Target: DUF4286 domain-containing protein from Sporocytophaga (the sequence may be one domain of it)

Target sequence: MIIYNLTLVSLPEIQTKVLSEIKSNYIPALQKNKHGLNHKVMKVLSGEGNESTFALQVSFESQDNYISFIDTYEYILIEEIQKKFPNQVMPFATLLEEL

Starting nanobody, numbered sequentially along the chain: QVQLVESGGGLVQPGGSLRLSCAASGFTLRRYDMGWFRQDPGKEREFVAALRKYTDISAYADSVKGRFTISRDNAKNTLYLQMNNPKPEDTAVYYCARILSYHNPYDPKYVVYWGQGTQVTVSS

Folding the sequences together gives this model.
Amino acid sequence: MIIYNLTLVSLPEIQTKVLSEIKSNYIPALQKNKHGLNHKVMKVLSGEGNESTFALQVSFESQDNYISFIDTYEYILIEEIQKKFPNQVMPFATLLEEL
Amino acid sequence: QVQLVESGGGLVQPGGSLRLSCAASGFTLRRYDMGWFRQDPGKEREFVAALRKYTDISAYADSVKGRFTISRDNAKNTLYLQMNNPKPEDTAVYYCARILSYHNPYDPKYVVYWGQGTQVTVSS
Repeated sequence: MIIYNLTLVSLPEIQTKVLSEIKSNYIPALQKNKHGLNHKVMKVLSGEGNESTFALQVSFESQDNYISFIDTYEYILIEEIQKKFPNQVMPFATLLEEL
Repeated sequence: QVQLVESGGGLVQPGGSLRLSCAASGFTLRRYDMGWFRQDPGKEREFVAALRKYTDISAYADSVKGRFTISRDNAKNTLYLQMNNPKPEDTAVYYCARILSYHNPYDPKYVVYWGQGTQVTVSS
């Protein structure tokens, strides 16, 4: 299992709006375009600086499915976030393998 | 078609410099984590350097820190490895690579695409 973990670091004053966009737009768009098997949003609870930080996790069955997502959709997702929240949200992607 | 073509290898003297180039086609290089690996005959490919997508953030193997610099030119869709003060231990075939993740760049099993390689020989 490959997990695309997108960390969204946002200004505290917009965190409710960011969460709303994740749930109402980003996750549904991933589902509609059939990217990933599972979609989760989590709040990062470490320290005060992390109160406005969310993690969007998208699971893939294989490395090939992840590569297809990167080639075809990830840049659209990143650009959509940056357009909606200019200079307000910093996206940071990490890739995980379930052992 | 994804393609990575290395050039600029050759013979270099210790303390000199050499710049390796990797021309990328079939994808926009800036959108992907990239790396350089190297291989001695009969050994596994080892990590040299990585460059994080969208940024100039880079990581290096301890053996090359302070001597080698990874960079890219987005207009030319080309990745570089500047090799300053090379040592005989740096003699290897050097490979450009598109990697799965900048945060685990070390393991060659997570390389998505390899270049063909370019030989670098540092005279002893």

Structures and binding outcomes alike are computed here, not measured, so every effect described below is a prediction.

### Trial 1: R31M + R52Y + L100Y

The first mutant changes three binding loops at once. In the template, R31 in CDR1 packs against the target's Y75, R52 in CDR2 lies on the target's F92, and L100 in CDR3 sits among the target's Q63, Y66 and L95. The mutant is predicted to bind worse, so the template stays. No reliable placement emerges for the new side chains. Two positive charges and a compact greasy residue go together, and the loss cannot be assigned to any one of them.

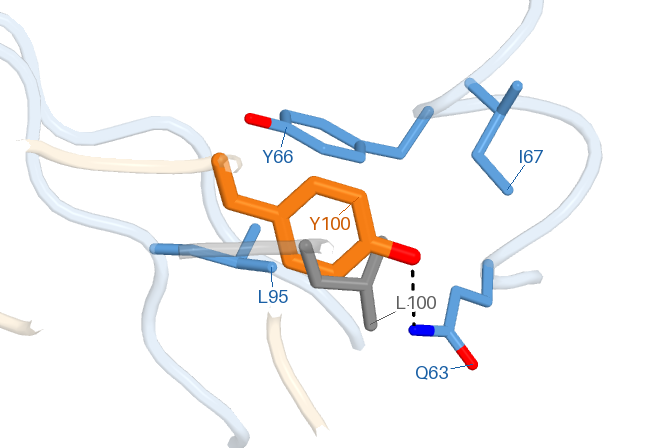
L100Y beside the target's Q63, Y66, I67 and L95, with the old side chain in gray, the new one in orange and the target's residues in blue. Here and below, any dashes link polar atoms that lie close in one sampled model; the text goes by what most predictions agree on, which may be fewer bonds.

### Trial 2: R31H + L100W + H103W

R31 and L100 change again, with the same template contacts as before. The third change is at H103 in CDR3, which packs on the target's F92 and T94. This mutant, too, is predicted to bind worse, and the template is kept. The model finds no dependable pose for it. Tryptophan is much larger than either leucine or histidine, so crowding is a plausible cause, but the three changes are not separated.

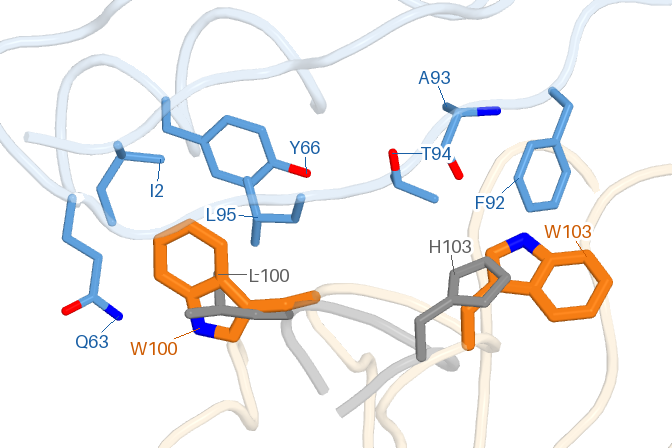
L100W and H103W near the target's I2, Q63, Y66, F92, A93, T94 and L95.

### Trial 3: R98S

R98, in CDR3, forms a salt bridge with the target's D71. This mutant puts a short, neutral serine there and changes nothing else. It is predicted to bind worse than the template, which carries on unchanged. The new residue has no trustworthy position at the interface. The likely reason is simple: serine has no positive charge to pair with the target's acidic D71.

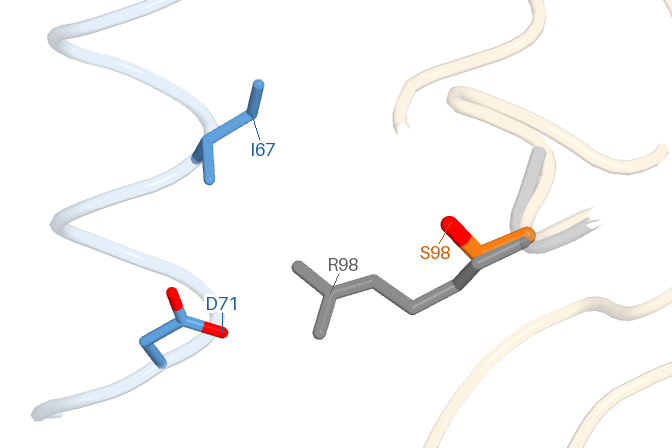
R98S, laid onto the earlier design's pose, with the target's I67 and D71.

### Trial 4: R31T + L100Y + S101L

Here R31, which packs on the target's Y75, becomes a small polar residue, and L100 becomes tyrosine in place of its contacts with the target's Q63, Y66 and L95. S101, the next CDR3 residue, makes only slight contact with the target's L95. The combination is predicted to bind worse, leaving the template in place. No clear pose is available, so the contacts do not show which change does the harm. Any benefit from a greasier residue 101 would be hidden here.

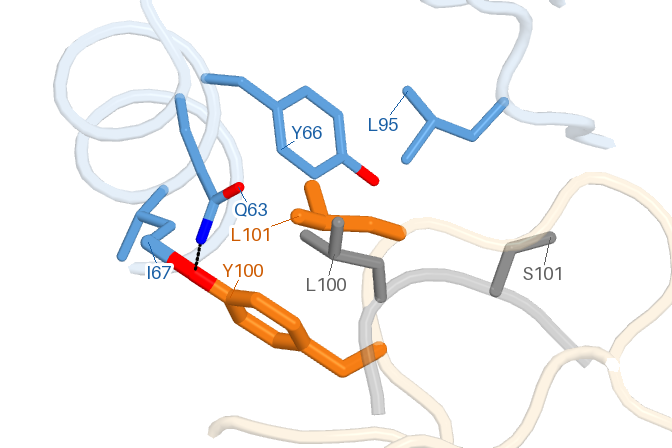
L100Y and S101L beside the target's Q63, Y66, I67 and L95.

### Trial 5: R52W + Y54E + Y110K

Two changes fall in CDR2 and one in CDR3. R52 packs on the target's F92, Y54 lightly touches the target's Y75, and Y110 lightly touches the target's Q63 and E97. The outcome is predicted to be worse, and the template is retained. The model does not place the three new residues with confidence. Y54E adds a negative charge near an acidic stretch of the target, which may be unfavorable, but its share of the loss is unknown.

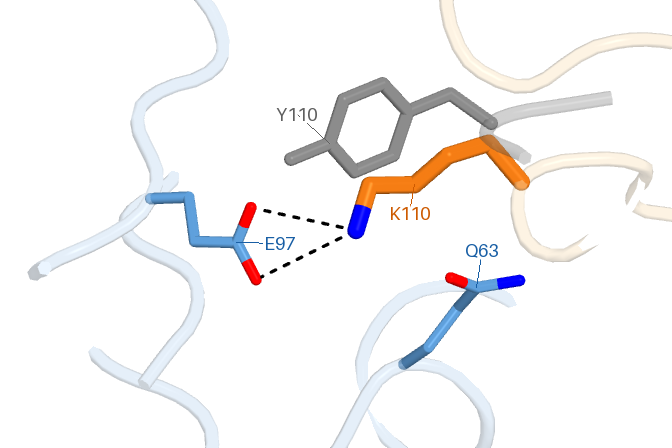
Y110K near the target's Q63 and E97.

### Trial 6: R31K

This mutant tests position 31 alone. R31 packs on the target's Y75, and lysine keeps the positive charge while changing the shape of the side chain's end. Relative to the template, which remains in use, it is predicted to bind worse. Its contacts cannot be read with confidence. Charge alone therefore seems insufficient; arginine's broad, flat end group may suit the aromatic ring of Y75 better than lysine's slimmer amine.

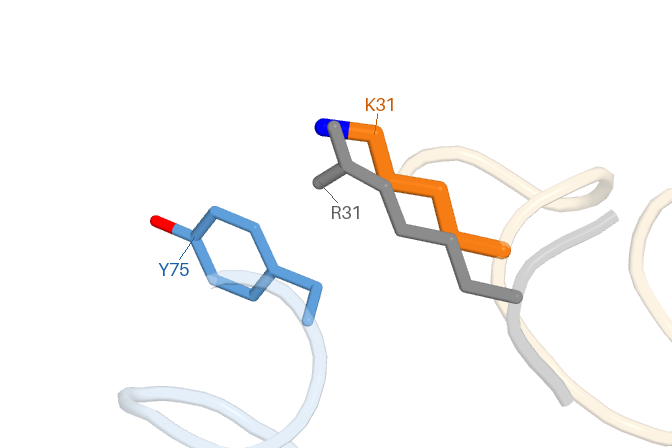
R31K beside the target's Y75.

### Trial 7: Y32F

Y32, in CDR1, packs on the target's I70 and hydrogen-bonds to the target's D71. Phenylalanine keeps the ring but removes the hydroxyl. The mutant is predicted to bind worse, so Y32 stays in the template. The model offers no firm pose for F32. The lost hydroxyl is the natural suspect, since phenylalanine's side chain cannot make a hydrogen bond to D71.

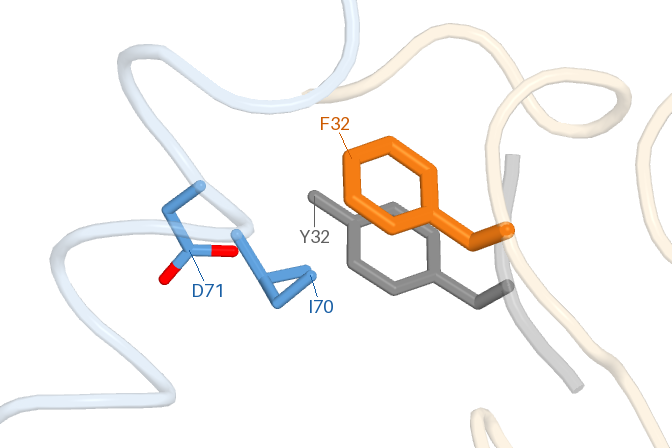
Y32F with the target's I70 and D71.

### Trial 8: N104L

N104 lies in CDR3 and has no lasting contact with the target in the template. The change replaces its polar side chain with a greasy one. The mutant is predicted to bind far better and becomes the new template. L104 itself only grazes the target's L95, while the backbone of L100 gains a hydrogen bond to the target's Y66. A nonpolar side chain probably suits the area near L95 better than asparagine, though such modest contacts do not fully explain so large a gain.

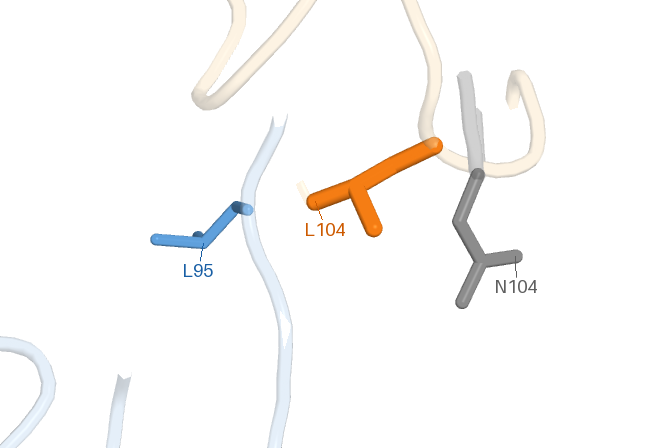
N104L near the target's L95.

### Trial 9: K53R

K53, in CDR2, makes a salt bridge with the target's E74. Arginine offers the same charge on a different end group. Predicted binding is about the same, and the template keeps K53. R53 forms the same salt bridge to E74, which fits the unchanged result: either positive side chain appears able to meet this acidic residue.

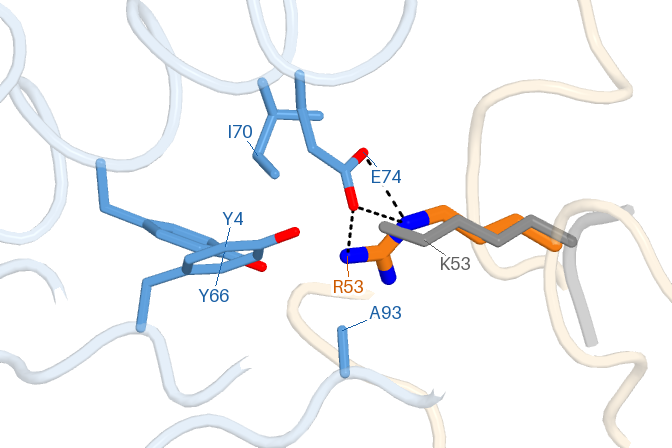
K53R among the target's Y4, Y66, I70, E74 and A93.

### Trial 10: Y32V + Y54M + S101N

This mutant changes all three loops. In the template, Y32 packs on the target's I70 and hydrogen-bonds to its D71; Y54 packs on the target's I78 and E79 and hydrogen-bonds to E79; S101 packs on the target's L95. The mutant is predicted to bind better, and all three changes carry forward.

V32 now touches I70 and D71 only lightly, and M54 packs on the target's Y75 and E79. N101 keeps its packing on L95 and adds a hydrogen bond to the backbone of the target's A93. Elsewhere, R30 gains a salt bridge with E79, and R31 exchanges its own bridge to E79 for hydrogen bonds to Y75 and the backbone of D71. R52 loses its packing on F92, and K53 its salt bridge with E74. The interface rearranges as a whole, so no single change can claim the gain.

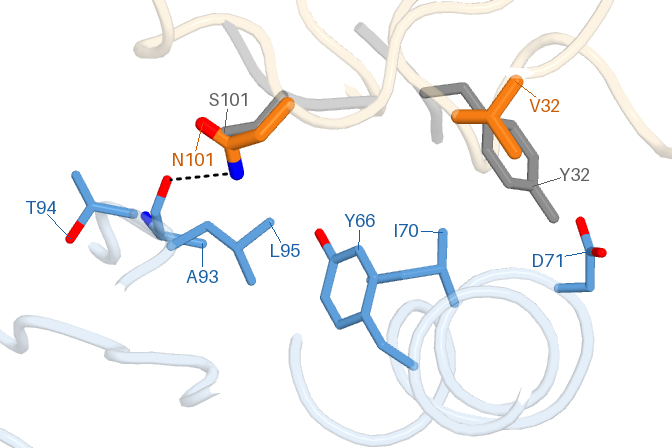
S101N and Y32V near the target's Y66, I70, D71, A93, T94 and L95.

### Trial 11: K53N

In the new template, K53 only lightly touches the target's I70, E74 and A93. Asparagine is shorter and uncharged. This mutant is predicted to bind far worse, and K53 remains. No dependable pose is found for N53. Losing a positive charge close to E74 probably hurts, although the template's light contacts alone would not suggest so large a drop.

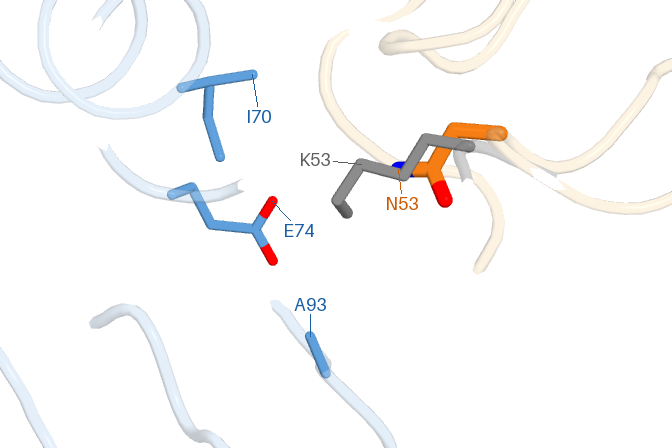
K53N with the target's I70, E74 and A93.

### Trial 12: L100G

L100 packs on the target's Q63, Y66, I67 and L95, and its backbone hydrogen-bonds to Y66. Glycine removes the side chain entirely. The predicted result is far worse binding, so the template stands. The model no longer places this residue reliably. Without leucine's greasy bulk, the packing against these four target residues has nothing to replace it.

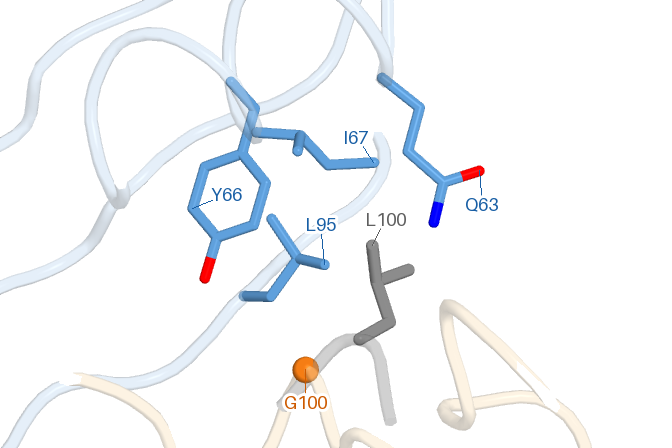
L100G among the target's Q63, Y66, I67 and L95.

### Trial 13: K53R

The swap from trial 9 returns in a changed setting, where K53 has only slight contact with the target's I70, E74 and A93. This time the mutant is predicted to bind better, and R53 enters the template. R53 packs on I70 and restores a salt bridge with E74. Arginine's larger end group may let it make both contacts here, where lysine makes neither firmly.

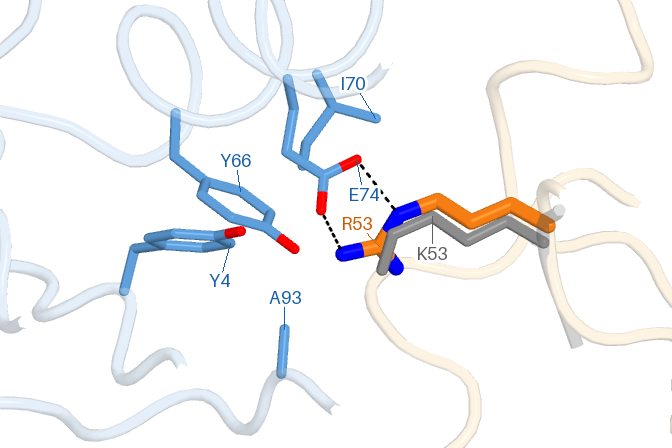
K53R, on the later template, among the target's Y4, Y66, I70, E74 and A93.

### Trial 14: R31F

R31 now packs on the target's Y75, hydrogen-bonds to it, and also hydrogen-bonds to the backbone of the target's D71. Phenylalanine is aromatic but has no polar end. It is predicted to bind far worse, and R31 is kept. F31 still packs on Y75, but both hydrogen bonds are gone. Ring contact alone apparently does not make up for arginine's polar, charged end.

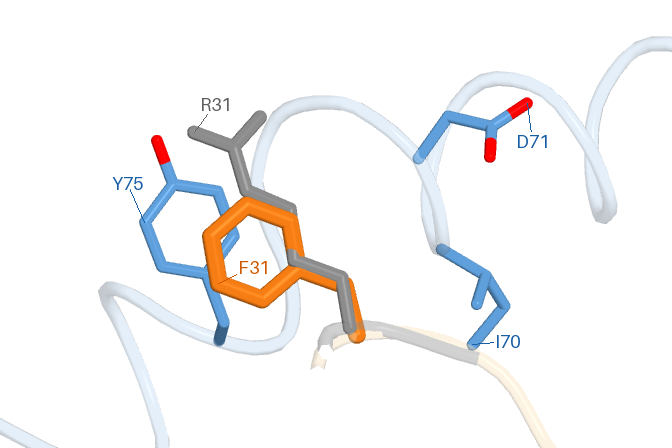
R31F near the target's I70, D71 and Y75.

### Trial 15: N101V

N101 hydrogen-bonds to the target's Y66 and to the backbone of its A93, while packing on its L95. Valine is similar in size but nonpolar. The mutant is predicted to bind worse, leaving N101 in the template. V101 keeps the packing on L95 and loses both hydrogen bonds, which is the likely cost of the change.

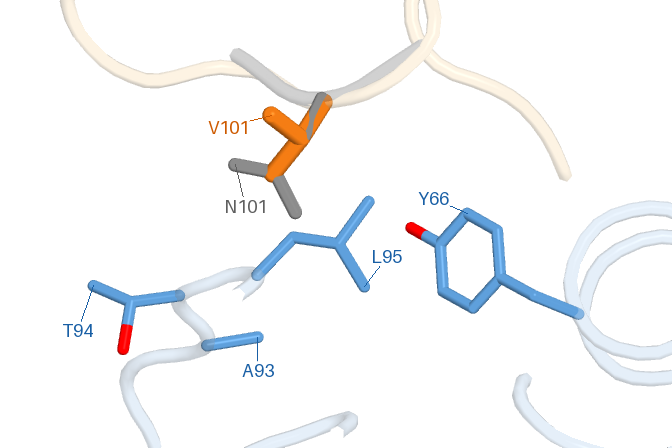
N101V with the target's Y66, A93, T94 and L95.

### Trial 16: L104Y

L104 makes slight contact with the target's L95. Tyrosine is larger and carries a hydroxyl. Binding is predicted to be worse, and L104 stays. Y104 has no lasting contact with the target, although the binder's Y110 gains packing and a hydrogen bond with the target's E97. Those additions do not appear to compensate; the smaller, fully nonpolar leucine seems a better fit near L95.

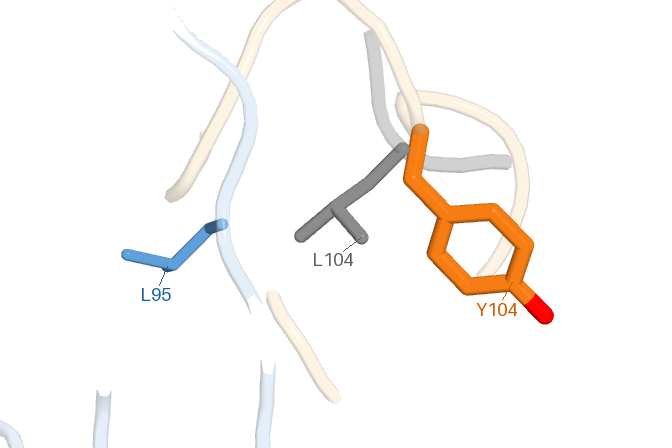
L104Y beside the target's L95.

### Trial 17: F27P + R31F + L100I

F27, in CDR1, lightly touches the target's D71. R31 packs on and hydrogen-bonds to the target's Y75 and hydrogen-bonds to the backbone of D71. L100 packs on the target's Q63, Y66, I67 and L95, with a backbone hydrogen bond to Y66. The mutant is predicted to bind far worse, so none of the changes is kept.

P27 has no steady contact, and F31 retains only its packing on Y75. I100 loses L95 and the backbone hydrogen bond, while N101 loses its hydrogen bond to the backbone of A93. R31F is already far worse alone on this same template, so it probably contributes much of the loss; the effects of F27P and L100I remain unresolved.

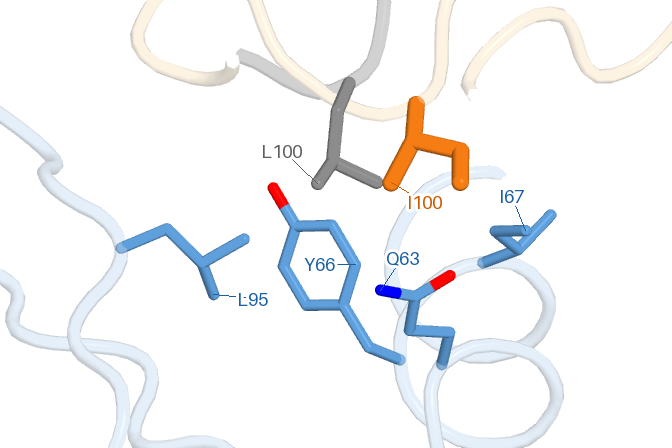
L100I among the target's Q63, Y66, I67 and L95.

### Trial 18: R53E

R53 packs on the target's I70 and forms a salt bridge with its E74. Glutamate reverses the charge. The mutant is predicted to bind far worse than the template, which keeps R53. No trustworthy pose is available for E53. Two negative charges facing each other would be expected to repel, where arginine and E74 attract.

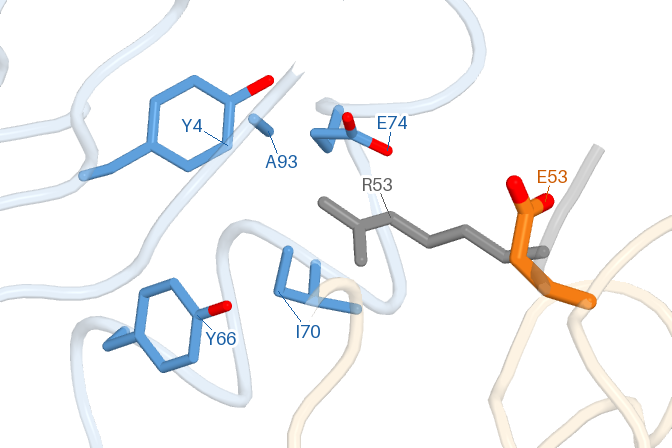
R53E near the target's Y4, Y66, I70, E74 and A93.

### Trial 19: R98M

R98 still holds its salt bridge with the target's D71. Methionine is a long side chain without a charge. This change is predicted to make binding far worse, and R98 remains. M98 cannot be placed with confidence. As with serine at this position, the missing positive charge is the likeliest explanation; methionine's greater length does not rescue it.

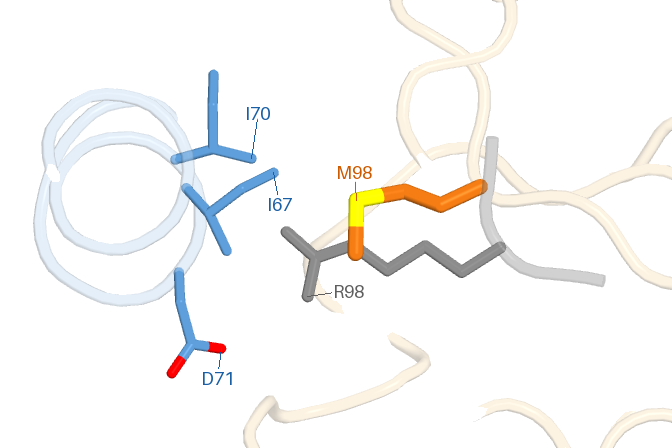
R98M with the target's I67, I70 and D71.

### The final design

The best design is the template after trial 13, carrying Y32V, K53R, Y54M, S101N and N104L. It is predicted to bind far better than the start.

Final sequence: QVQLVESGGGLVQPGGSLRLSCAASGFTLRRVDMGWFRQDPGKEREFVAALRRMTDISAYADSVKGRFTISRDNAKNTLYLQMNNPKPEDTAVYYCARILNYHLPYDPKYVVYWGQGTQVTVSS

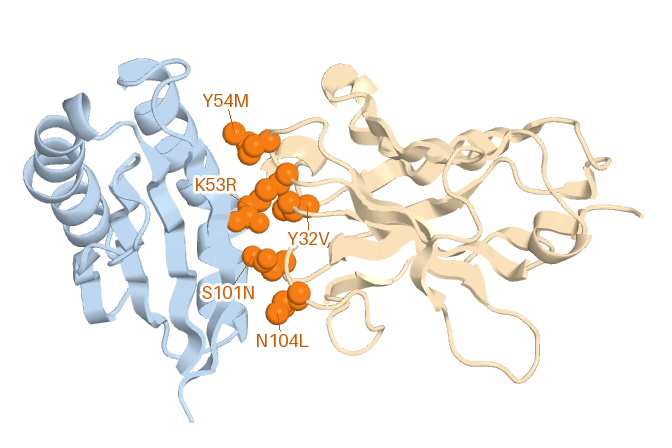
The whole final complex, with the target in pale blue, the binder in pale orange and the side chains that differ from the start as orange spheres.

### What this target wants from a binder

The predictions favor positive charge facing the target's acidic helix residues. Position 98 needs arginine opposite D71; neutral serine and methionine both fare worse. Position 53 also needs a positive residue near E74. Arginine equals lysine in the first setting and beats it in the later one, while asparagine and glutamate are far worse.

Position 31 favors arginine specifically. Lysine and phenylalanine each do worse alone, suggesting that charge and ring contact are both insufficient by themselves. R30 also pairs with E79 in the final model, but no change tests it.

In CDR3, position 100 favors a greasy side chain against Q63, Y66, I67 and L95. Glycine is far worse; tyrosine, tryptophan and isoleucine appear only in losing combinations, so their own effects are uncertain. Position 101 favors asparagine over valine, consistent with a need for hydrogen bonding beside L95. Position 104 favors leucine over both asparagine and tyrosine.

Some lessons stay open. Y32F is worse on the starting design, yet V32 belongs to a better combination, as does M54; neither is tested alone. Changes at R52 and H103 occur only in losing groups. Overall, the predictions advise against removing the positive charges at 53 and 98, replacing R31, or emptying the greasy contact at 100.